# Editing a minibinder against the bacterial protein CutA

The site considered here on CutA, a bacterial divalent-cation tolerance protein, mixes nonpolar side chains with acidic groups and exposed backbone. A binder must cover the nonpolar surface without depriving the neighbouring polar groups of partners, whether water or protein.

The target sequence is: MNPPAPSQVLIALSTAPDEAAATAIARAMVEARVAACVNIVPQLRSIYRWRGRVEEAGEWLLLIKTAADRRTDLQRVLDELHPYEVPELVFIDVVDGLPAYLRWVLDETREGTPGTAA

The starting design, a 70-residue minibinder with two helices and an N-terminal loop, is: PQPLPEQLPTSAKKAIKLLEKVFEALAEVDFGDEDSMRRLEERIRRFEAAFEIFMSDFRRYVAELRAQQQ

Predicted starting complex, target first:
């Protein structure tokens, strides 16, 4: 079995308006196996232009570890839950990593794999 | 990012849509089939997540309104 290529793993970035949204989205992504892990980083300050004016808001960062082949389903889960009409979602290539960790990310994001029984 | 008053209709609509999917799964469920039960449970959990997000939006909105009323 070949070691996993780093390009099979992606980091996705999204944001949430509060801790409840961040937690609910992160949990849903892991439960659906569209993410292996989501880090929730509080205390973001977002400065952005909205309807012609520069605005500021507090947010929570979602740092998402996933497999490249899960991108479409990950977006679907985000679209189902996110309170923004157009939520932030961008993907970043992984250029290298610990092979066991990359394998773990891939293994935990297989579609149709039965989860741990209750 | 999106201002809170605009979030509330969005999170409400998403929760409603997911509740409809729970009812669809209930109409089709085979309680003796583990896969059928698991799919129902997944839809319930997804609805719960969406409802929690809506409730958080709602509570924050009410708090903002009360703060404006002195």

All structures and outcomes described here come from computation, and none has been measured in an experiment. Each design is made from, and compared with, the best so far, called the working design. Edits always refer to binder residues.

## Ile53Arg

Introducing Ile53Arg is predicted to lower binding sharply. Ile53, in the second helix, rests against target Ala21, Ala24, Leu81 and Pro83, whereas the arginine variant has no reliable bound arrangement. A long, charged side chain probably suits this nonpolar patch poorly, and isoleucine stays.

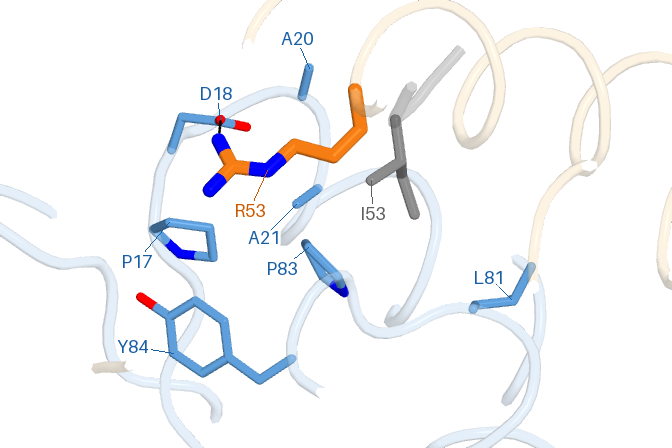
Ile53Arg, with the old side chain in gray, the new one in orange and target residues, including Ala21, Leu81 and Pro83, in blue. Throughout, dashed lines are the polar contacts of just the one model drawn; the text follows the consensus of the predictions, so the two can differ.

## Leu18Ile

Judged against the working design, Leu18Ile confers essentially no change in predicted binding. Both isomers lie against target Glu80 from the first helix, so the local chemistry is conserved, although binder Gln2 loses contact with target Trp50. The edit is not retained.

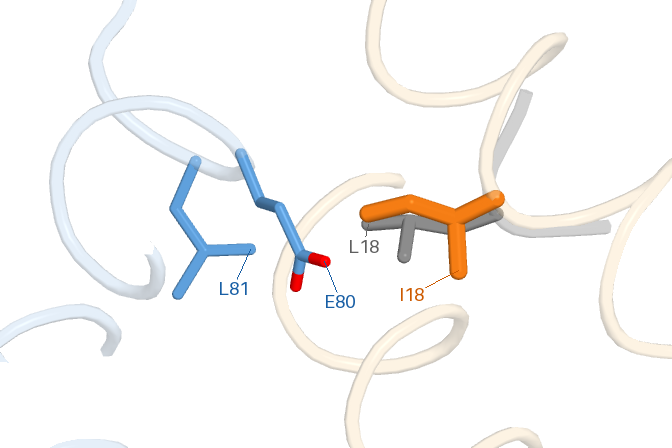
Leu18Ile beside target Glu80 and Leu81.

## Lys14Phe

With Lys14Phe, the binder is expected to rank far below the working design. Lys14, in the first helix, hydrogen-bonds to the backbone of target Asp79 and His82 and lies against Glu80. A phenyl ring cannot supply those bonds, which may explain why the variant cannot be placed with confidence. Lysine stays.

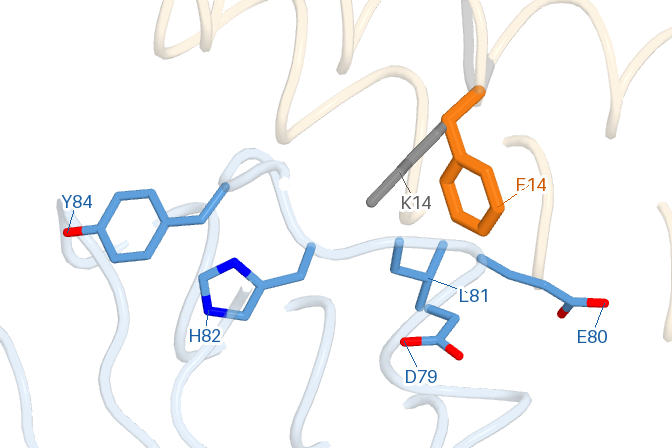
Lys14Phe, superimposed on the earlier design's pose, near target Asp79, Glu80 and His82.

## Leu18Pro and Arg45Ala

Leu18Pro with Arg45Ala, compared with the working design, is predicted to reduce affinity greatly. Leu18 originally touches target Glu80, and Arg45, in the second helix, forms a salt bridge with target Glu31. The variant yields no dependable complex and is discarded. Proline may disrupt the first helix and alanine cannot form the salt bridge, but their effects cannot be separated.

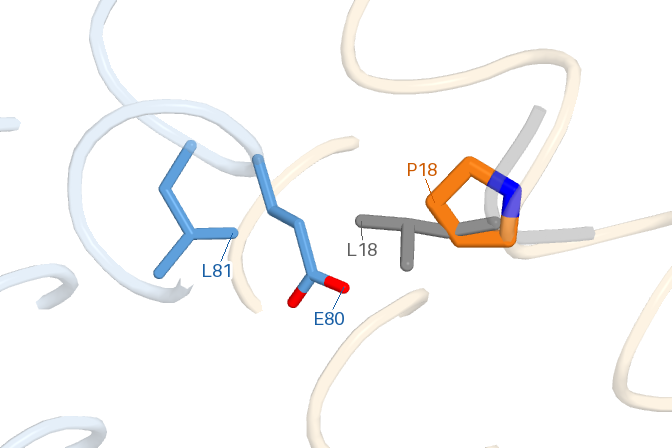
Leu18Pro, superimposed on the earlier design's pose, near target Glu80 and Leu81.

## Gln2Tyr

Gln2Tyr makes modelled binding no different. In the N-terminal loop, glutamine contacts target Trp50 and Tyr84 and hydrogen-bonds to the Glu85 backbone. Tyrosine finds no lasting partner, and binder Pro1 also loses its contacts, while binder Thr10 gains one with target Glu85. The tip of the loop may therefore contribute little. Glutamine stays.

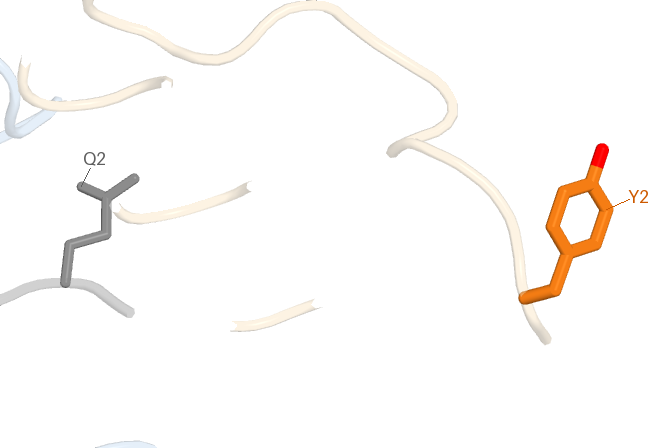
Gln2Tyr, with the old binder superimposed on the new pose and no target residue close enough to draw.

## Ala50Lys

In terms of predicted binding, Ala50Lys is a step backward. This second-helix alanine only grazes target Leu81, whereas lysine lies against it and hydrogen-bonds to its backbone. However, binder Gln7 loses target Pro17, and binder Thr10 and Ser11 lose target Pro83, although Thr10 gains target Glu85. The larger side chain seems to gain its local bond by unsettling the first helix, and it is not kept.

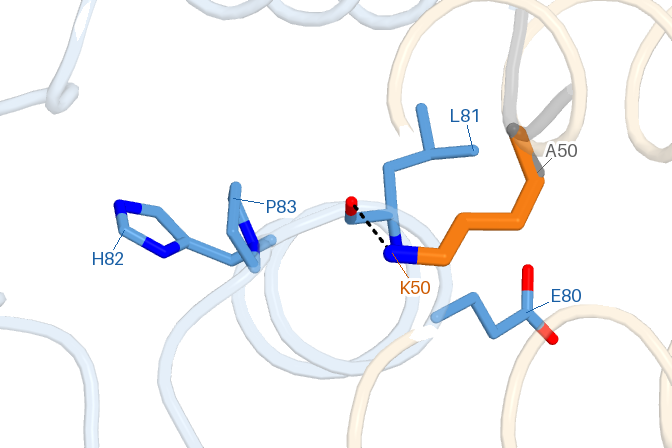
Ala50Lys near target Glu80, Leu81, His82 and Pro83.

## Leu18Asn and Glu52Ile

Introducing Leu18Asn with Glu52Ile is expected to raise binding. Where leucine simply touches target Glu80, the asparagine amide hydrogen-bonds to its backbone. In the second helix, Glu52 has no persistent contact, and isoleucine only brushes target Ala20. Binder Arg43 also gains a salt bridge with target Glu80, and binder Ile53 reaches target Ile25. The new hydrogen bond plausibly helps, but neither edit is tested alone. Both enter the working design.

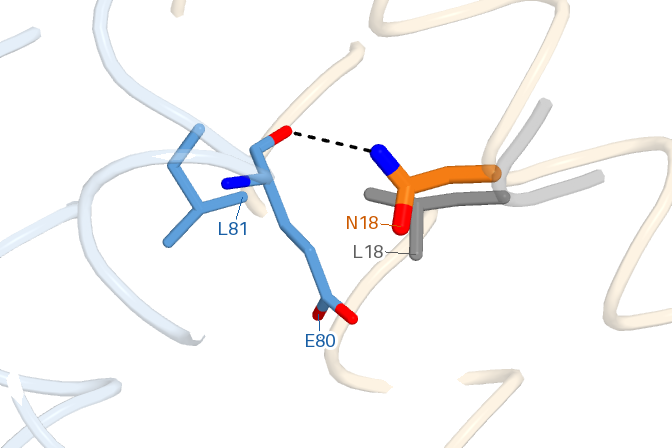
Leu18Asn beside target Glu80 and Leu81.

## Thr10Ile

Judged against the working design, Thr10Ile confers improved binding in the model. This first-helix threonine touches target Pro83, and isoleucine extends the contact to Glu85, perhaps through its larger nonpolar surface. Binder Pro1 gains a backbone hydrogen bond to target Tyr48, while binder Ser11 loses target Pro83 and binder Lys14 loses a bond to the target Tyr84 backbone. The edit is carried forward.

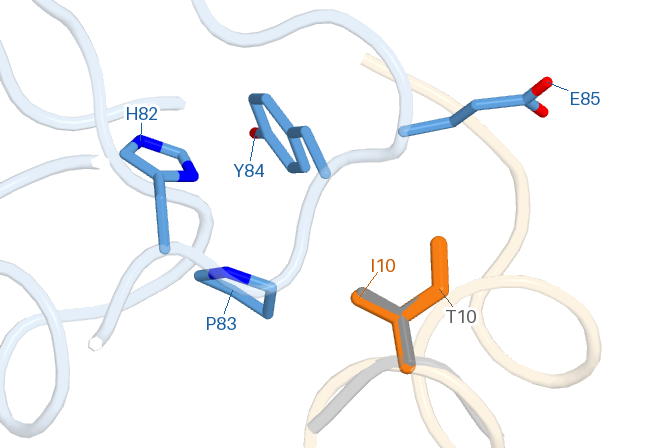
Thr10Ile near target Pro83, Tyr84 and Glu85.

## Lys21Arg

With Lys21Arg, the binder is predicted to rank alongside the working design. Both first-helix side chains form a salt bridge with target Glu80, and arginine also lies against it. The shared positive charge appears sufficient, and lysine stays.

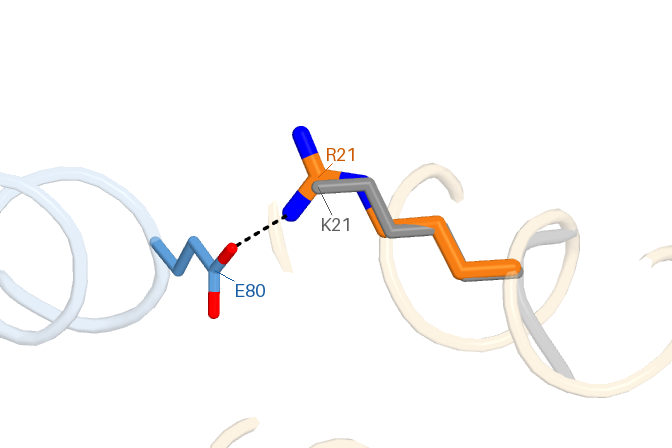
Lys21Arg beside target Glu80.

## Pro1Ala and Ile10Lys

Pro1Ala with Ile10Lys is predicted to reduce affinity far below that of the working design. Alanine keeps the backbone hydrogen bond to target Tyr48 and the contacts with Glu59 and Tyr84, but loses proline's packing against Tyr48. Lysine keeps target Glu85 but gives up Pro83. Placing a charge beside that nonpolar ring may be costly, although neither edit is isolated. Both are discarded.

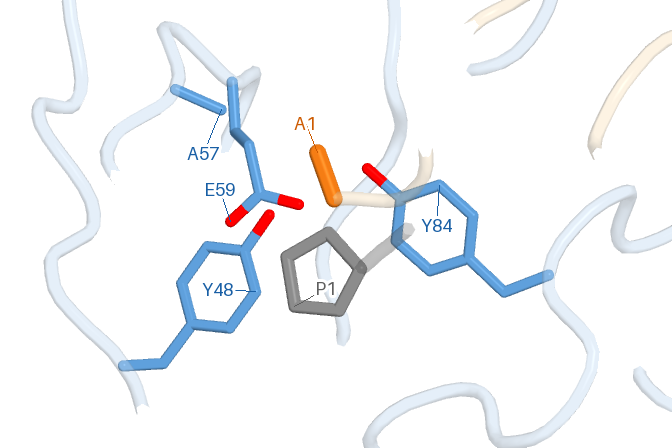
Pro1Ala near target Tyr48, Glu59 and Tyr84.

## Asp57Thr

Asp57Thr makes computed binding stronger. The second-helix aspartate sits close to target Asp18, bringing like charges together, whereas neutral threonine only skims target Asp18 and Pro83. Relief of repulsion is the likely explanation. Elsewhere, binder Pro3 and Glu6 gain packing with target Trp50, and binder Ile10 with target Tyr84, while binder Pro1 loses its bond to target Tyr48. The edit joins the working design.

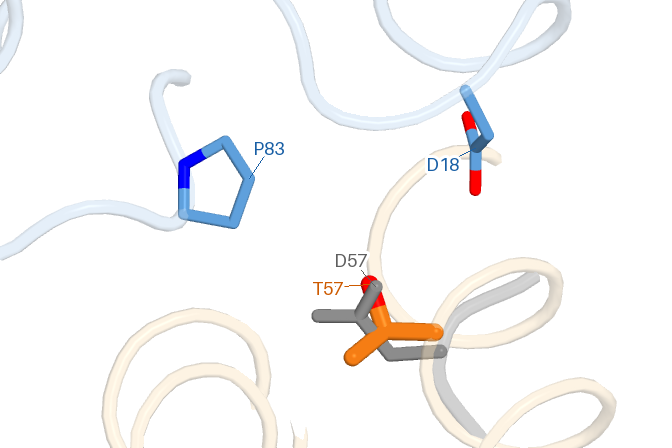
Asp57Thr near target Asp18 and Pro83.

## Ile10Phe and Ala49Phe

In terms of expected binding, Ile10Phe with Ala49Phe is a step backward. Phe10 retains target Glu85 but loses Pro83 and Tyr84. In the second helix, Ala49 touches only target Leu81, while phenylalanine adds Ala24, Arg27, Ala28 and Glu31. The losses at position 10 may outweigh this wider coverage, and the pair is not kept.

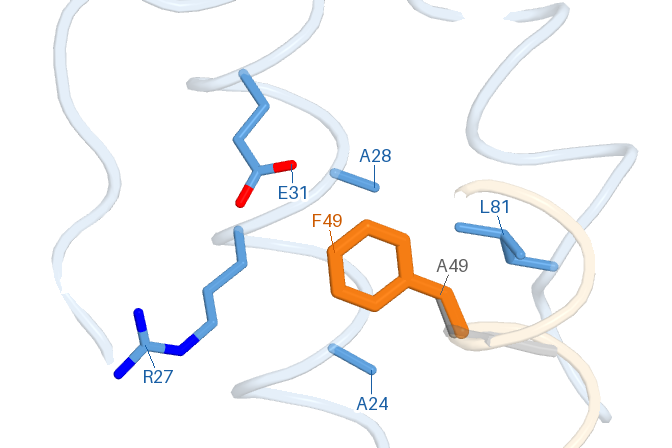
Ala49Phe near target Ala24, Arg27, Ala28, Glu31 and Leu81.

## Glu64Gln

Introducing Glu64Gln is predicted to leave binding intact. Neither side chain, late in the second helix, makes lasting contact with the target, so this charge probably lies too far away to matter. Glutamate stays.

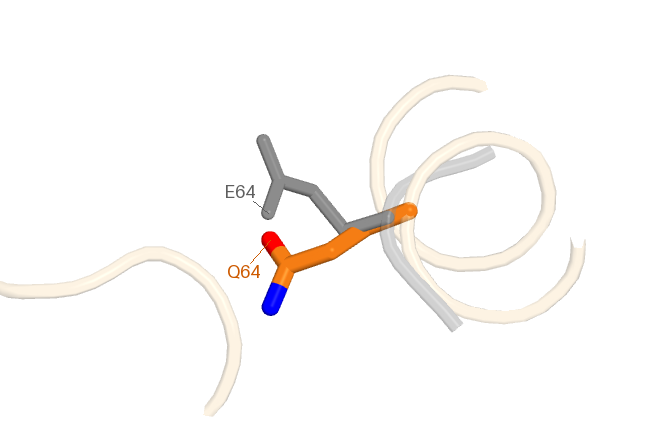
Glu64Gln, with no target residue close enough to draw.

## Ala49Ser and Ala50Ile

Judged against the working design, Ala49Ser with Ala50Ile confers greatly diminished predicted binding. Serine keeps the contact with target Leu81 and isoleucine packs where alanine only grazes it, but binder Lys14 loses its packing against target Glu80 and Leu81. Bulk at position 50 may again disturb the first helix, though a hydroxyl beside leucine could also be unfavourable. Neither edit is retained.

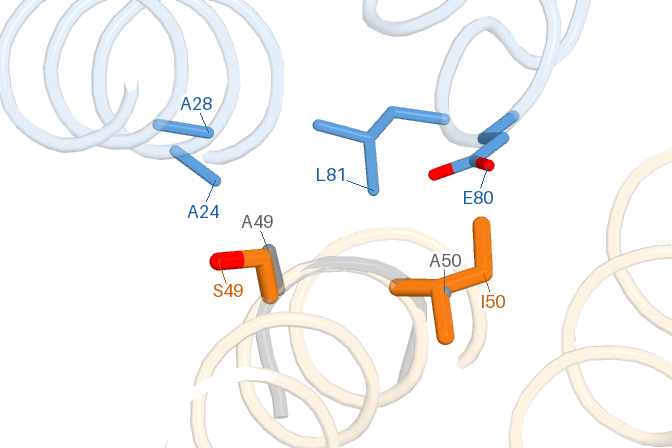
Ala49Ser and Ala50Ile near target Ala24, Ala28, Glu80 and Leu81.

## Ile10Thr

With Ile10Thr, the binder is expected to rank alongside the working design. Threonine keeps target Pro83 but loses Tyr84 and Glu85. Binder Ser11 regains target Pro83, while binder Lys14 trades packing with target Leu81 for Asp79 and recovers its bond to the Tyr84 backbone. These shifts may compensate, but they do not explain why isoleucine's earlier advantage disappears. Isoleucine stays.

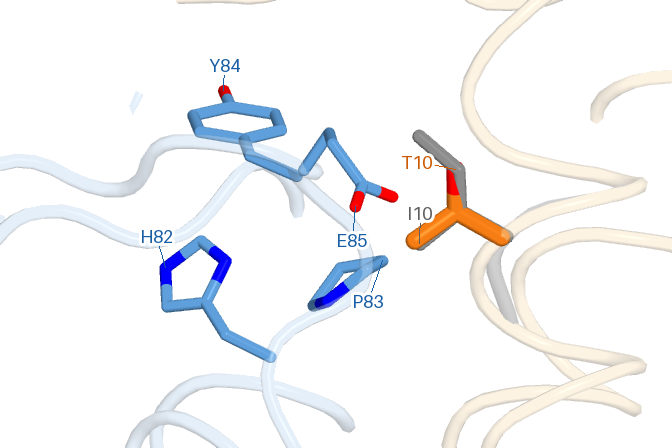
Ile10Thr near target Pro83, Tyr84 and Glu85.

## Ala49Tyr

Ala49Tyr, compared with the working design, is predicted to preserve affinity. Tyrosine keeps target Leu81, spreads across Ala24, Arg27 and Ala28, and hydrogen-bonds to Glu31, yet the added contact brings no evident benefit. Tolerance of a ring here suggests that Ile10Phe was the costlier partner of Ala49Phe. Alanine stays.

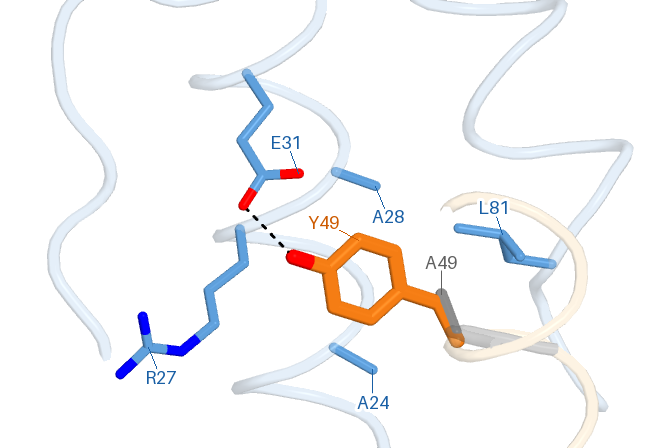
Ala49Tyr near target Ala24, Arg27, Ala28, Glu31 and Leu81.

## Ile53Phe and Thr57Val

Ile53Phe with Thr57Val makes predicted binding much weaker. Ile53 fits among target Ala21, Ala24, Ile25, Leu81 and Pro83, while Thr57 scarcely meets the target. The variant has no trustworthy bound structure and is discarded. The rigid ring may be too large for the patch, although a contribution from valine cannot be excluded.

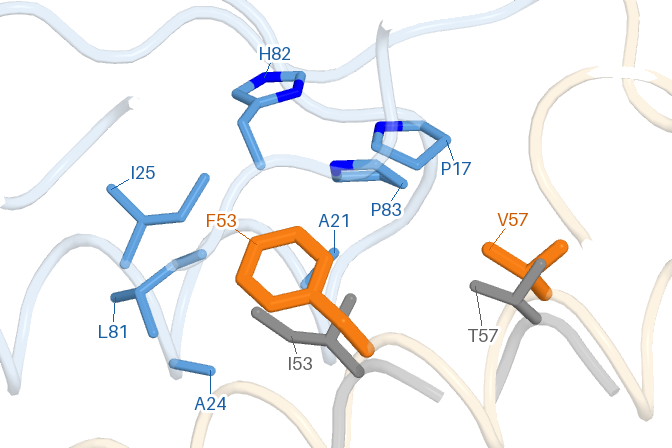
Ile53Phe and Thr57Val with target residues including Ala21, Ala24, Ile25, Leu81 and Pro83.

## Pro1Gly

In terms of modelled binding, Pro1Gly is neither a gain nor a loss. Proline's packing against target Tyr48, Glu59 and Tyr84 gives way to a backbone hydrogen bond with Glu59, and binder Gln2 gains one with target Tyr48. The loop appears able to settle in comparable ways. Proline stays.

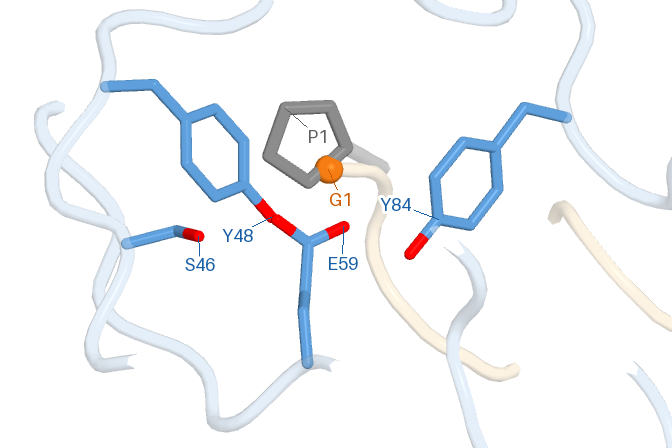
Pro1Gly near target Ser46, Tyr48, Glu59 and Tyr84.

## Lys17Ala

Introducing Lys17Ala is expected to leave binding intact. Neither side chain at this first-helix position engages the target persistently, which probably explains the tolerance. The edit is not retained.

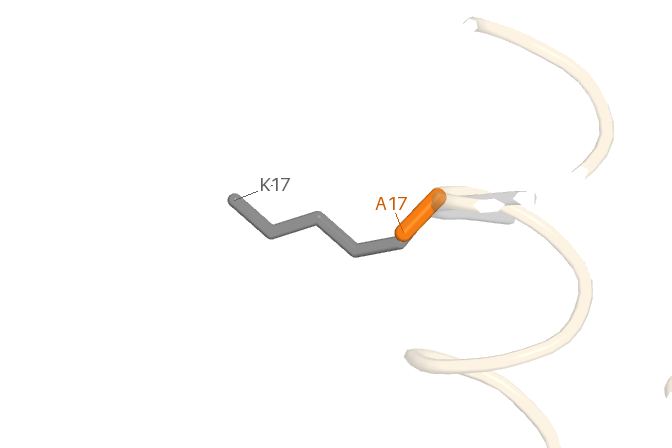
Lys17Ala, with no target residue close enough to draw.

## The final design and what the target favours

The best design carries Thr10Ile, Leu18Asn, Glu52Ile and Asp57Thr. It is predicted to bind far better than the starting design, and its interface is modelled with confidence.

Its sequence is: PQPLPEQLPISAKKAIKNLEKVFEALAEVDFGDEDSMRRLEERIRRFEAAFIIFMSTFRRYVAELRAQQQ

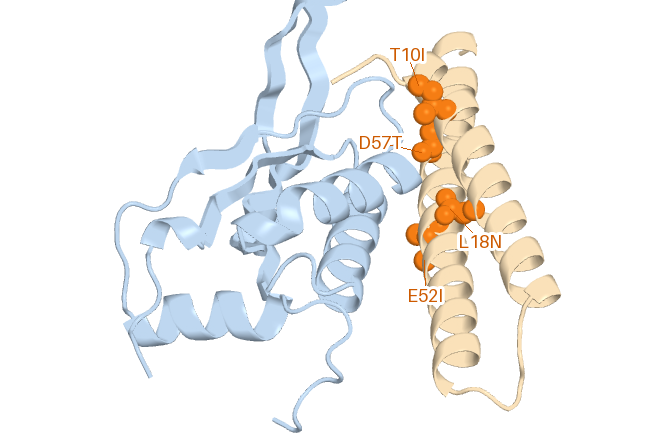
The final complex, with the target in pale blue, the binder in pale orange and side chains that differ from the start as orange spheres.

The predictions favour an aliphatic centre surrounded by matched polar groups. Binder position 53 suits isoleucine, which covers the patch around target Ala21, Leu81 and Pro83. Position 14 suits lysine, which donates hydrogen bonds to the target backbone. Binder Asn18 also bonds to that backbone, although its benefit is seen only together with Ile52. At position 10, isoleucine and threonine both maintain contact with target Pro83, which the poorer lysine and phenylalanine designs lose.

Around this centre, the modelled interface pairs binder Lys21, Arg43 and Arg46 with target Glu80, binder Arg45 with target Glu31, and binder Arg60 with target Asp18. Near that aspartate, binder position 57 favours neutral threonine over an acid.

The predictions argue against charge at binder position 53, phenylalanine at 14 and lysine at 50. With less certainty, because the edits come in pairs, they also disfavour other bulky residues at 50, an aromatic ring at 53 and proline at 18. Positions 1, 2, 17, 49 and 64 tolerate the single edits tried, and added contact alone does not reliably improve predicted binding.